Side-chain substitutions in a minibinder against a CHRD domain-containing protein

The target was a CHRD domain-containing protein, modelled with this sequence: MIALRKMNLAVVLWALASGVAFGDTVALKADLEPSSEVPPRVSHGHGMLNATFDTSTKSLQWTVTYEGLSGPATAAHFHGPAPVGQNAKVQVPIDKNALASPIKGSAALTEQQVTDLMAGQWYFNVHTAQNPMGEIRGQVLPAN

The starting binder was a 69-residue minibinder: QAEPGPMTPDLMERMNDEIERLGVNPDEEGFIEFIASLDTNDKFTEADKATIRETLRKEVAEMRALAAQ

The two are predicted to dock like this:
Amino acid sequence: MIALRKMNLAVVLWALASGVAFGDTVALKADLEPSSEVPPRVSHGHGMLNATFDTSTKSLQWTVTYEGLSGPATAAHFHGPAPVGQNAKVQVPIDKNALASPIKGSAALTEQQVTDLMAGQWYFNVHTAQNPMGEIRGQVLPAN
Amino acid sequence: QAEPGPMTPDLMERMNDEIERLGVNPDEEGFIEFIASLDTNDKFTEADKATIRETLRKEVAEMRALAAQ
């Protein structure tokens, strides 16, 4: 019955058929390893990024843990767009006062950044004085 | 010219900030262009520029070695 007059059922079906998002969050992760840097690094460092992306607000929230770095973290960034094995420009820098593990933060993303992030084209890395262009890196991918 | 010093955490932060500001891709071509841009960049001392050039030229050399494999 297409001609249902102002029925609650019709409103519900319209919302579902239109594909309206109801504040979904997407879980993301990255395994941070020295061998994932380009060029690859030799280090005992490793870490993990866990993030959530809110589709309604375009907000990314992250927690990064790491250990075994060659020294204190000096910078950290999200980079993109690039696949594994390629480098890309900075997309989101991490606050210099938030570099100690656990690294926590949030950012609002542009539509292009959302597109690239959801396509698996972003990576996260952590820099040290011994590795000024990065020590550990991982591609940011859906957690499941 | 000035001799390179150590890449300190402060200089590294300032270098990375400038790389970000200019939208430099951190690959061979991007680093070569950034190094060239330092000649007219007044945000760094000549000693800082020497340190940055040394650091990024090592990265470029490593990238070239990897690509030749």

The site combined strands and loops of the target. Binder helix 1 lay against target T74, H77, V90, P93, K96 and the loop around P132. The following binder loop met target N87 to K89, helix 2 touched target M133, and helix 3 ran past target P132 and M133 to R41 and P39. All structures and effects described here were predicted by computer, and binding was never measured. Each design was compared with the best one so far, called the reference, and every substitution was in the binder.

The first design carried E20A, in helix 1, where the glutamate had rested against target V90 and P93. Predicted affinity increased, and this design became the reference. Alanine kept only the V90 contact, so the benefit may have come from removing a charge from a nonpolar patch.

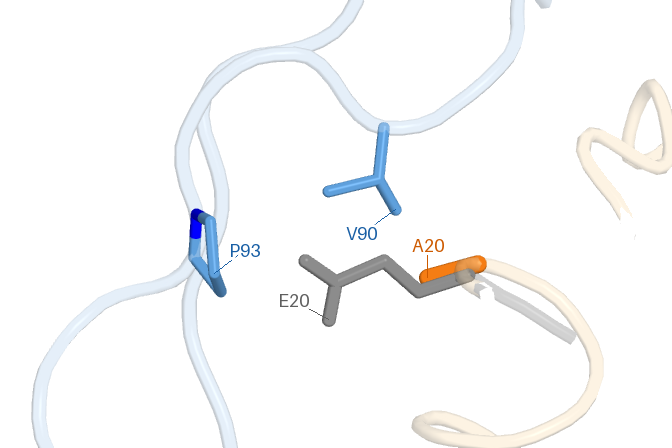
E20A beside target V90 and P93, with the old side chain in gray, the new one in orange and target residues in blue. In every panel, a dashed line is a polar contact in that particular model; the text follows the consensus of the predictions, so the two can differ.

F31L replaced a helix 2 phenylalanine that leaned on target M133. It was predicted to strengthen binding and was kept. Leucine hardly reached M133, but binder N25 gained a hydrogen bond to the backbone of target N87. Perhaps the smaller side chain let the neighbouring binder loop settle differently.

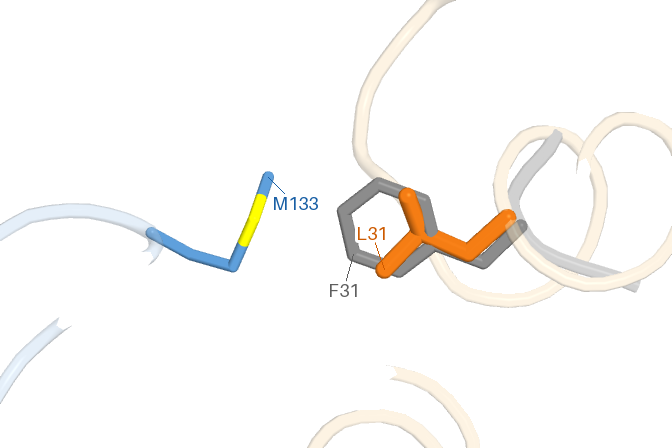
F31L with target M133.

In helix 3, L56K changed a leucine that also lay against target M133. Predicted affinity decreased sharply, and leucine was retained. The variant could not be placed reliably on the target. A likely cause is that lysine brought a charge into a hydrophobic contact, where shedding its surrounding water would be costly.

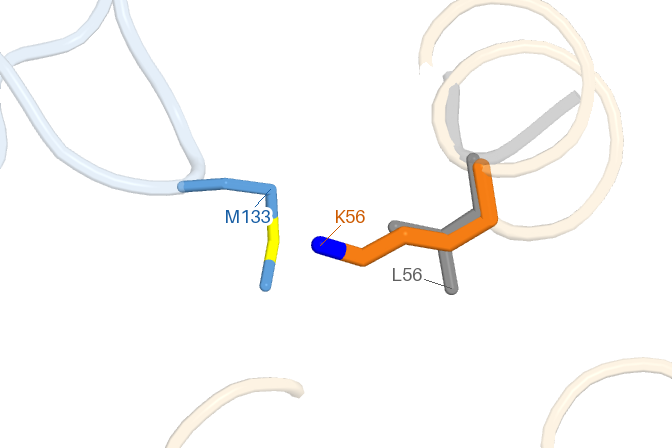
L56K, overlaid on the earlier design's pose, with target M133.

Farther along helix 3, M63L replaced a methionine in contact with target P39. The substitution was expected to help and joined the reference. Leucine touched both V38 and P39 of the target, and binder L66 now reached target P40. The branched, less flexible side chain probably fitted this nonpolar loop more snugly.

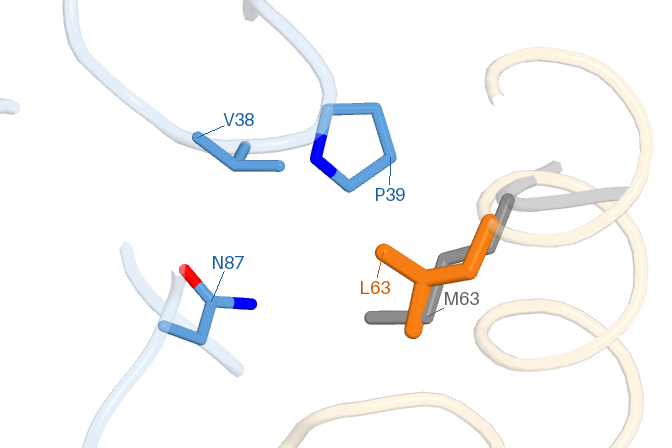
M63L with target V38, P39 and N87.

Next door, E62P replaced a glutamate that at this stage formed a salt bridge with target R41. It was predicted to weaken binding and was dropped. Proline touched target P39, but the salt bridge was gone, as was the contact between binder L66 and target P40. Proline also lacks the backbone NH that a helix uses for hydrogen bonding, so it may have distorted the end of helix 3.

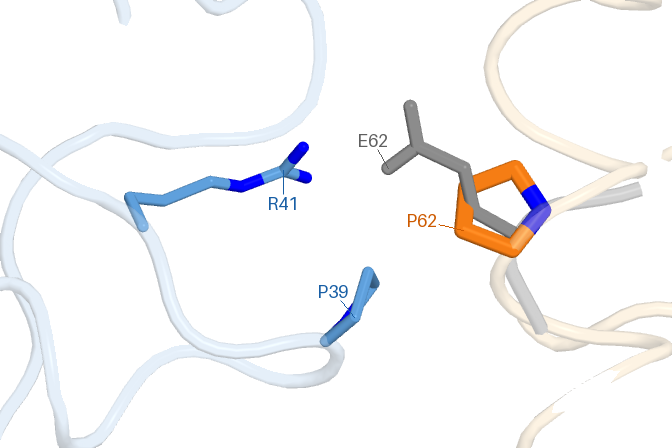
E62P with target P39 and R41.

N25E altered the loop after helix 1, where the asparagine hydrogen-bonded to the backbone of target N87 and sat against target A88. Predicted affinity decreased, so asparagine stayed. Glutamate only grazed target N87 and K89. An amide can donate a hydrogen bond to a backbone carbonyl and a carboxylate cannot, which plausibly accounts for the loss.

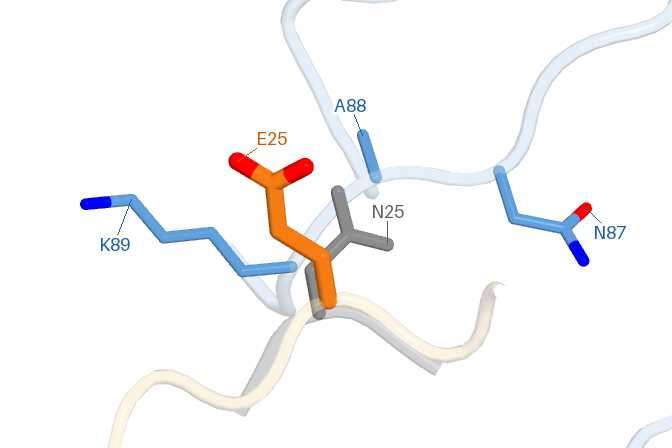
N25E with target N87, A88 and K89.

Near the end of helix 3, L66I exchanged a leucine touching target P39 and P40 for its isomer. Predicted affinity was about the same, and the reference stood. Isoleucine held on to P39 alone, suggesting that the P40 contact contributed little.

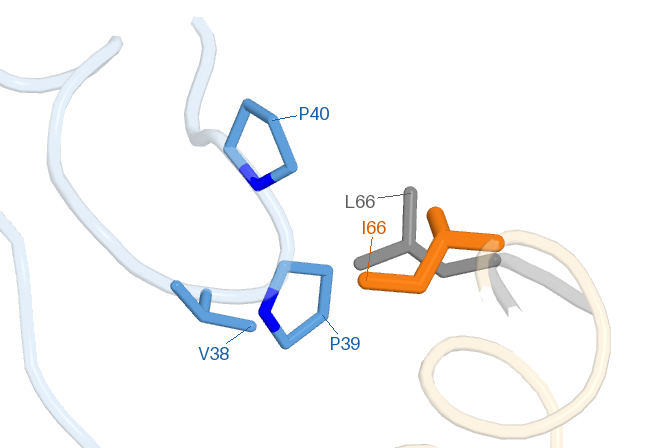
L66I with target V38, P39 and P40.

N16T replaced a helix 1 asparagine that hydrogen-bonded to the backbone of target P132. It was expected neither to help nor to hurt, and was not kept. Threonine made only glancing contact with target A75, H77, H127 and P132. The hydrogen bond was apparently dispensable, as can happen when water serves about equally well as a partner.

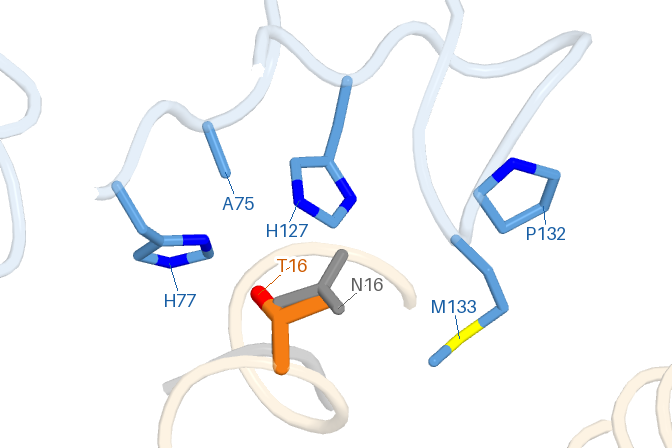
N16T with target A75, H77, H127, P132 and M133.

P26E changed a loop proline that rested on target A88 and hydrogen-bonded through its backbone to target N87. The substitution was predicted to weaken binding greatly and was discarded. No dependable bound arrangement emerged, so new contacts could not be read. The negative charge may have been poorly accommodated here, perhaps together with a loosening of the loop.

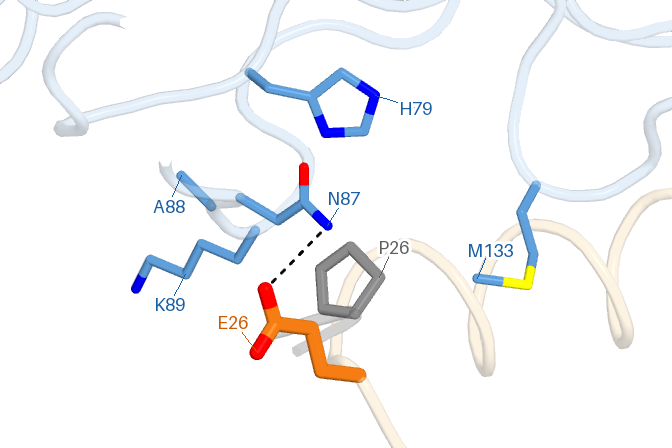
P26E with target H79, N87, A88, K89 and M133.

M12A shortened a helix 1 methionine that spanned target T74, A129 and P132. Predicted affinity increased, making this design the reference. Alanine touched only T74, while binder M7 and M15 took up contact with target P132. Binder T55 lost its contact with P132, and binder L66 its contact with target P40. Removing bulk seems to have let the neighbours repack around P132, a reminder that a side chain with a wide reach is not always the best fit.

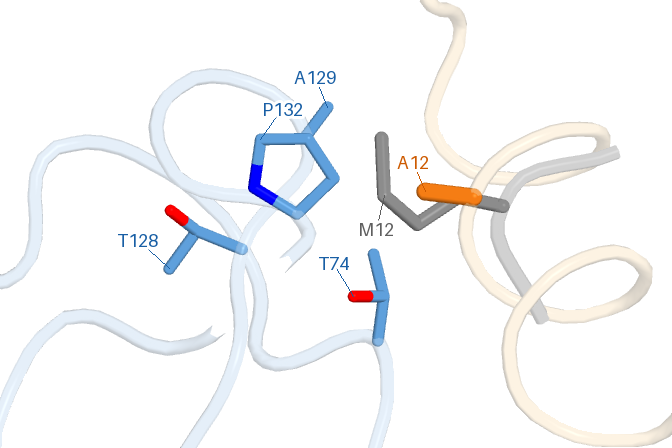
M12A with target T74, T128, A129 and P132.

At the adjacent position, E13W replaced a glutamate lying against target K96. Predicted binding was essentially unchanged, and glutamate stayed. Tryptophan touched target T74 as well as K96, while binder N16 met target H77 and binder T55 regained target P132. The contacts do not explain why this added packing brought no gain.

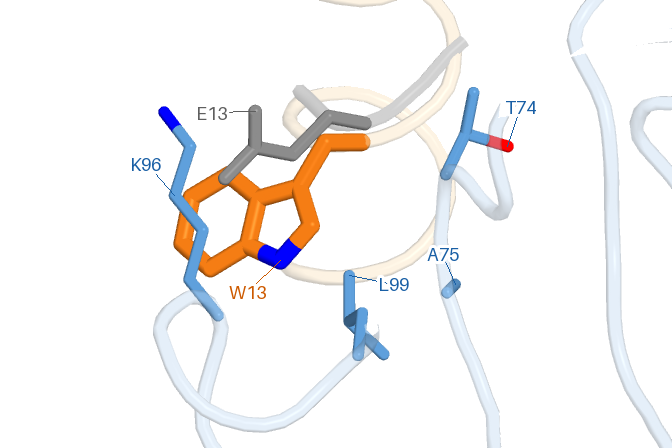
E13W with target T74, A75, K96 and L99.

D27N removed the charge from a loop aspartate that just brushed target N87. The expected effect was neutral, and the reference was retained. Asparagine was similarly peripheral, although binder P26 gained packing with target N87 and binder E59 with target P39. The charge at position 27 seemed to matter little.

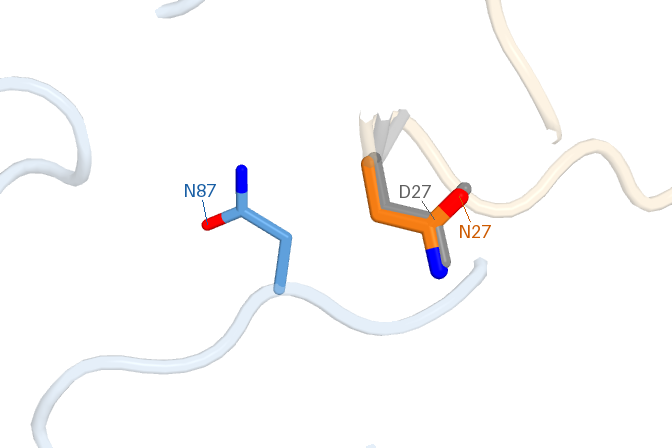
D27N with target N87.

L66F put an aromatic ring in place of the helix 3 leucine, which by now contacted only target P39. Predicted affinity held level, and the substitution was not adopted. Phenylalanine spread across target V38, P39 and P40, while binder M15 lost touch with target P132. Together with L66I, this suggested that several hydrophobic shapes serve equally well here.

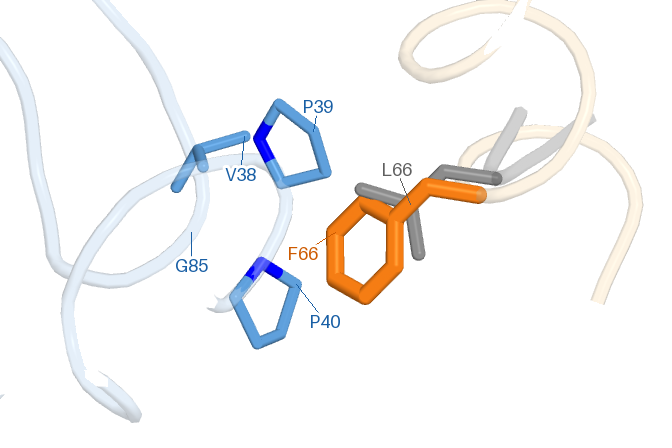
L66F with target V38, P39, P40 and G85.

P26E was then tried in the reference containing M12A, where the proline still met target N87 and A88. It was again expected to hurt badly and was rejected. Once more the binder had no reliable placement, implying that the repacking along helix 1 could not offset a glutamate in this loop.

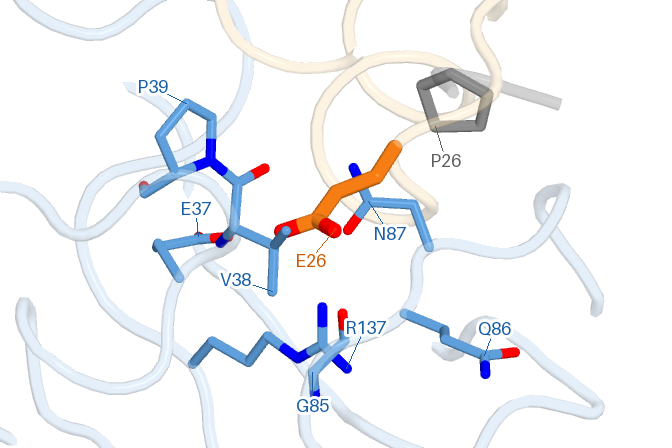
P26E, overlaid on the earlier design's pose, with target E37, V38, P39, G85, Q86, N87 and R137.

E62W replaced the helix 3 glutamate, which in this reference lay against target P39. Predicted affinity stayed about where it was, and so did the reference. Tryptophan covered target P39 and P40. Since glutamate could be given up at no evident cost, the earlier E62P result more likely reflected proline's effect on the helix than the loss of charge.

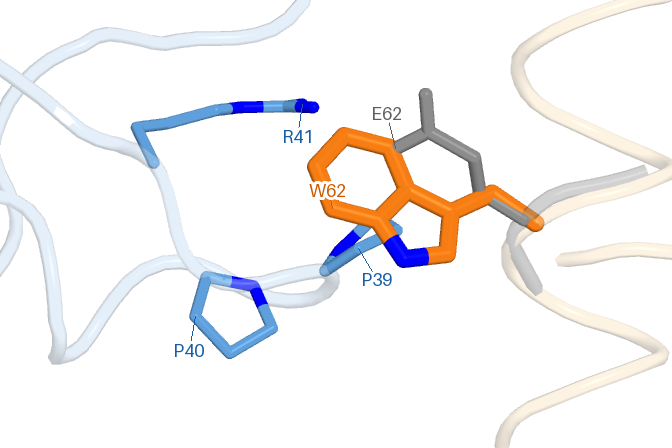
E62W with target P39, P40 and R41.

D48E lengthened a helix 3 aspartate that had no consistent contact with the target. Binding was predicted to be unaffected, and aspartate was kept. Binder E59 gained a contact with target P39, but the new glutamate stayed clear of the interface, which probably explains the indifference.

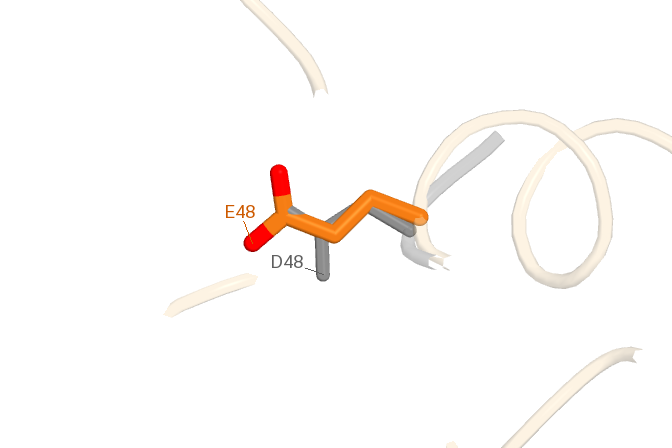
D48E, with no target residue near enough to be drawn.

P26Y placed tyrosine at the loop proline that engaged target N87 and A88. Predicted affinity was comparable to that of the reference, which remained in place. Tyrosine preserved the backbone hydrogen bond to N87 and reached target H79, V90, H127 and M133. Binder N25 switched its hydrogen bond from the backbone of target N87 to that of K89, and binder L31 took over from I19 against target M133. Proline was therefore not essential. An uncharged ring could apparently make up for it through packing, whereas glutamate could not.

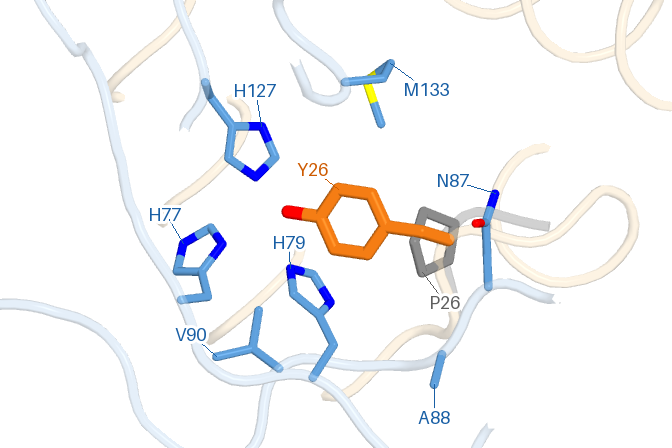
P26Y with target H77, H79, N87, A88, V90, H127 and M133.

N16Y replaced the helix 1 asparagine, which now touched target A75 besides bonding to the backbone of target P132. No real change in binding was predicted, and the design was set aside. Tyrosine lay against target H77, H79, V90, H127 and M133, and binder L31 also reached M133. With threonine tolerated as well, position 16 appeared to accept quite different sizes.

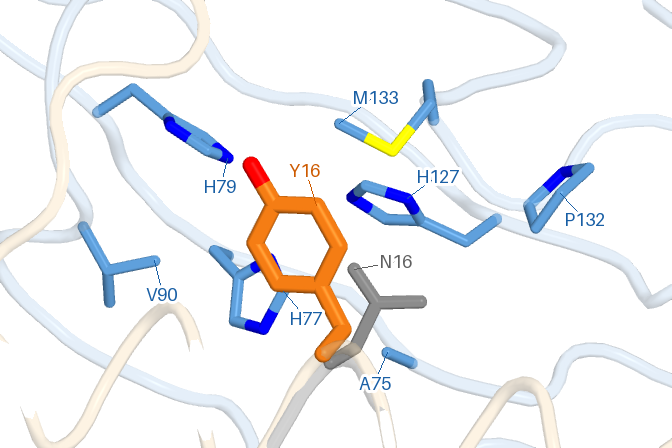
N16Y with target A75, H77, H79, V90, H127, P132 and M133.

E13G removed the helix 1 side chain that lay against target K96. Predicted affinity was little changed, and the substitution was not carried forward. Glycine scarcely touched target T74, while binder D17 formed a salt bridge with K96 and may have compensated. As tryptophan was also neutral, position 13 probably carried little of the interface.

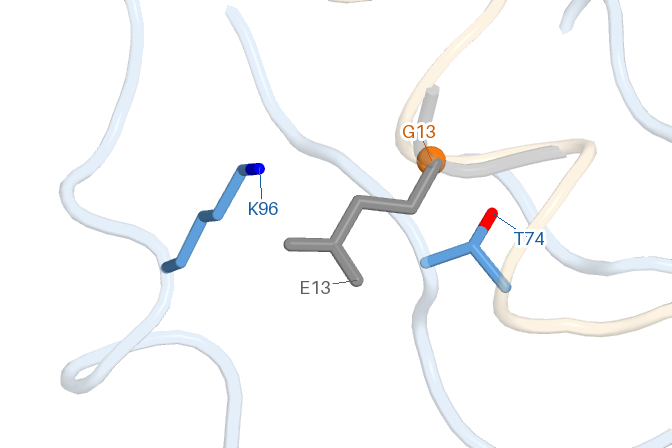
E13G with target T74 and K96.

The best design overall was M12A+E20A+F31L+M63L, with a confidently modelled interface and a large increase in predicted affinity over the start. Its sequence was: QAEPGPMTPDLAERMNDEIARLGVNPDEEGLIEFIASLDTNDKFTEADKATIRETLRKEVAELRALAAQ

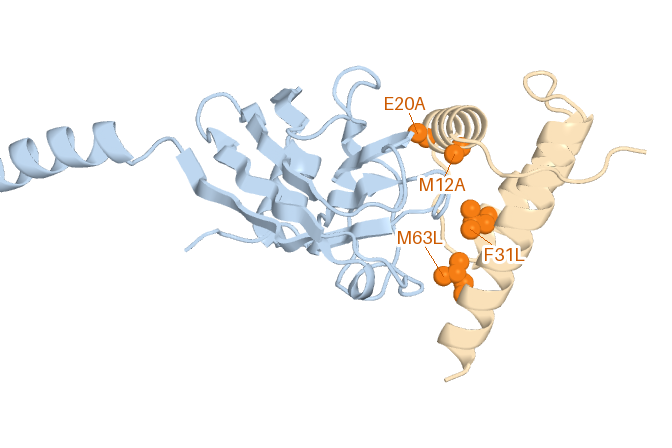
The whole final complex, with the target in pale blue, the binder in pale orange and the side chains that differ from the start as orange spheres.

For this target, the predictions favored compact nonpolar side chains against its nonpolar patches. In helix 1, that meant alanine at binder position 20, facing target V90, and alanine at 12, with binder M7 and M15 against target P132. Leucine was preferred to phenylalanine at binder position 31, to lysine at 56 against target M133, and to methionine at 63 against target V38 and P39. In the binder loop, the predictions favored asparagine at 25, bonded to the target backbone, and an uncharged ring, proline or tyrosine, at 26.

Binder positions 26 and 56 showed the largest predicted losses and, with 25, appeared to anchor the interface. Positions 13, 16, 27, 48 and 66 tolerated everything tried, and large aromatic side chains at 13, 16, 26, 62 or 66 widened the contact without improving predicted affinity. The predictions argued most strongly against lysine at 56 and glutamate at 26, and also against glutamate at 25 and proline within helix 3 at 62.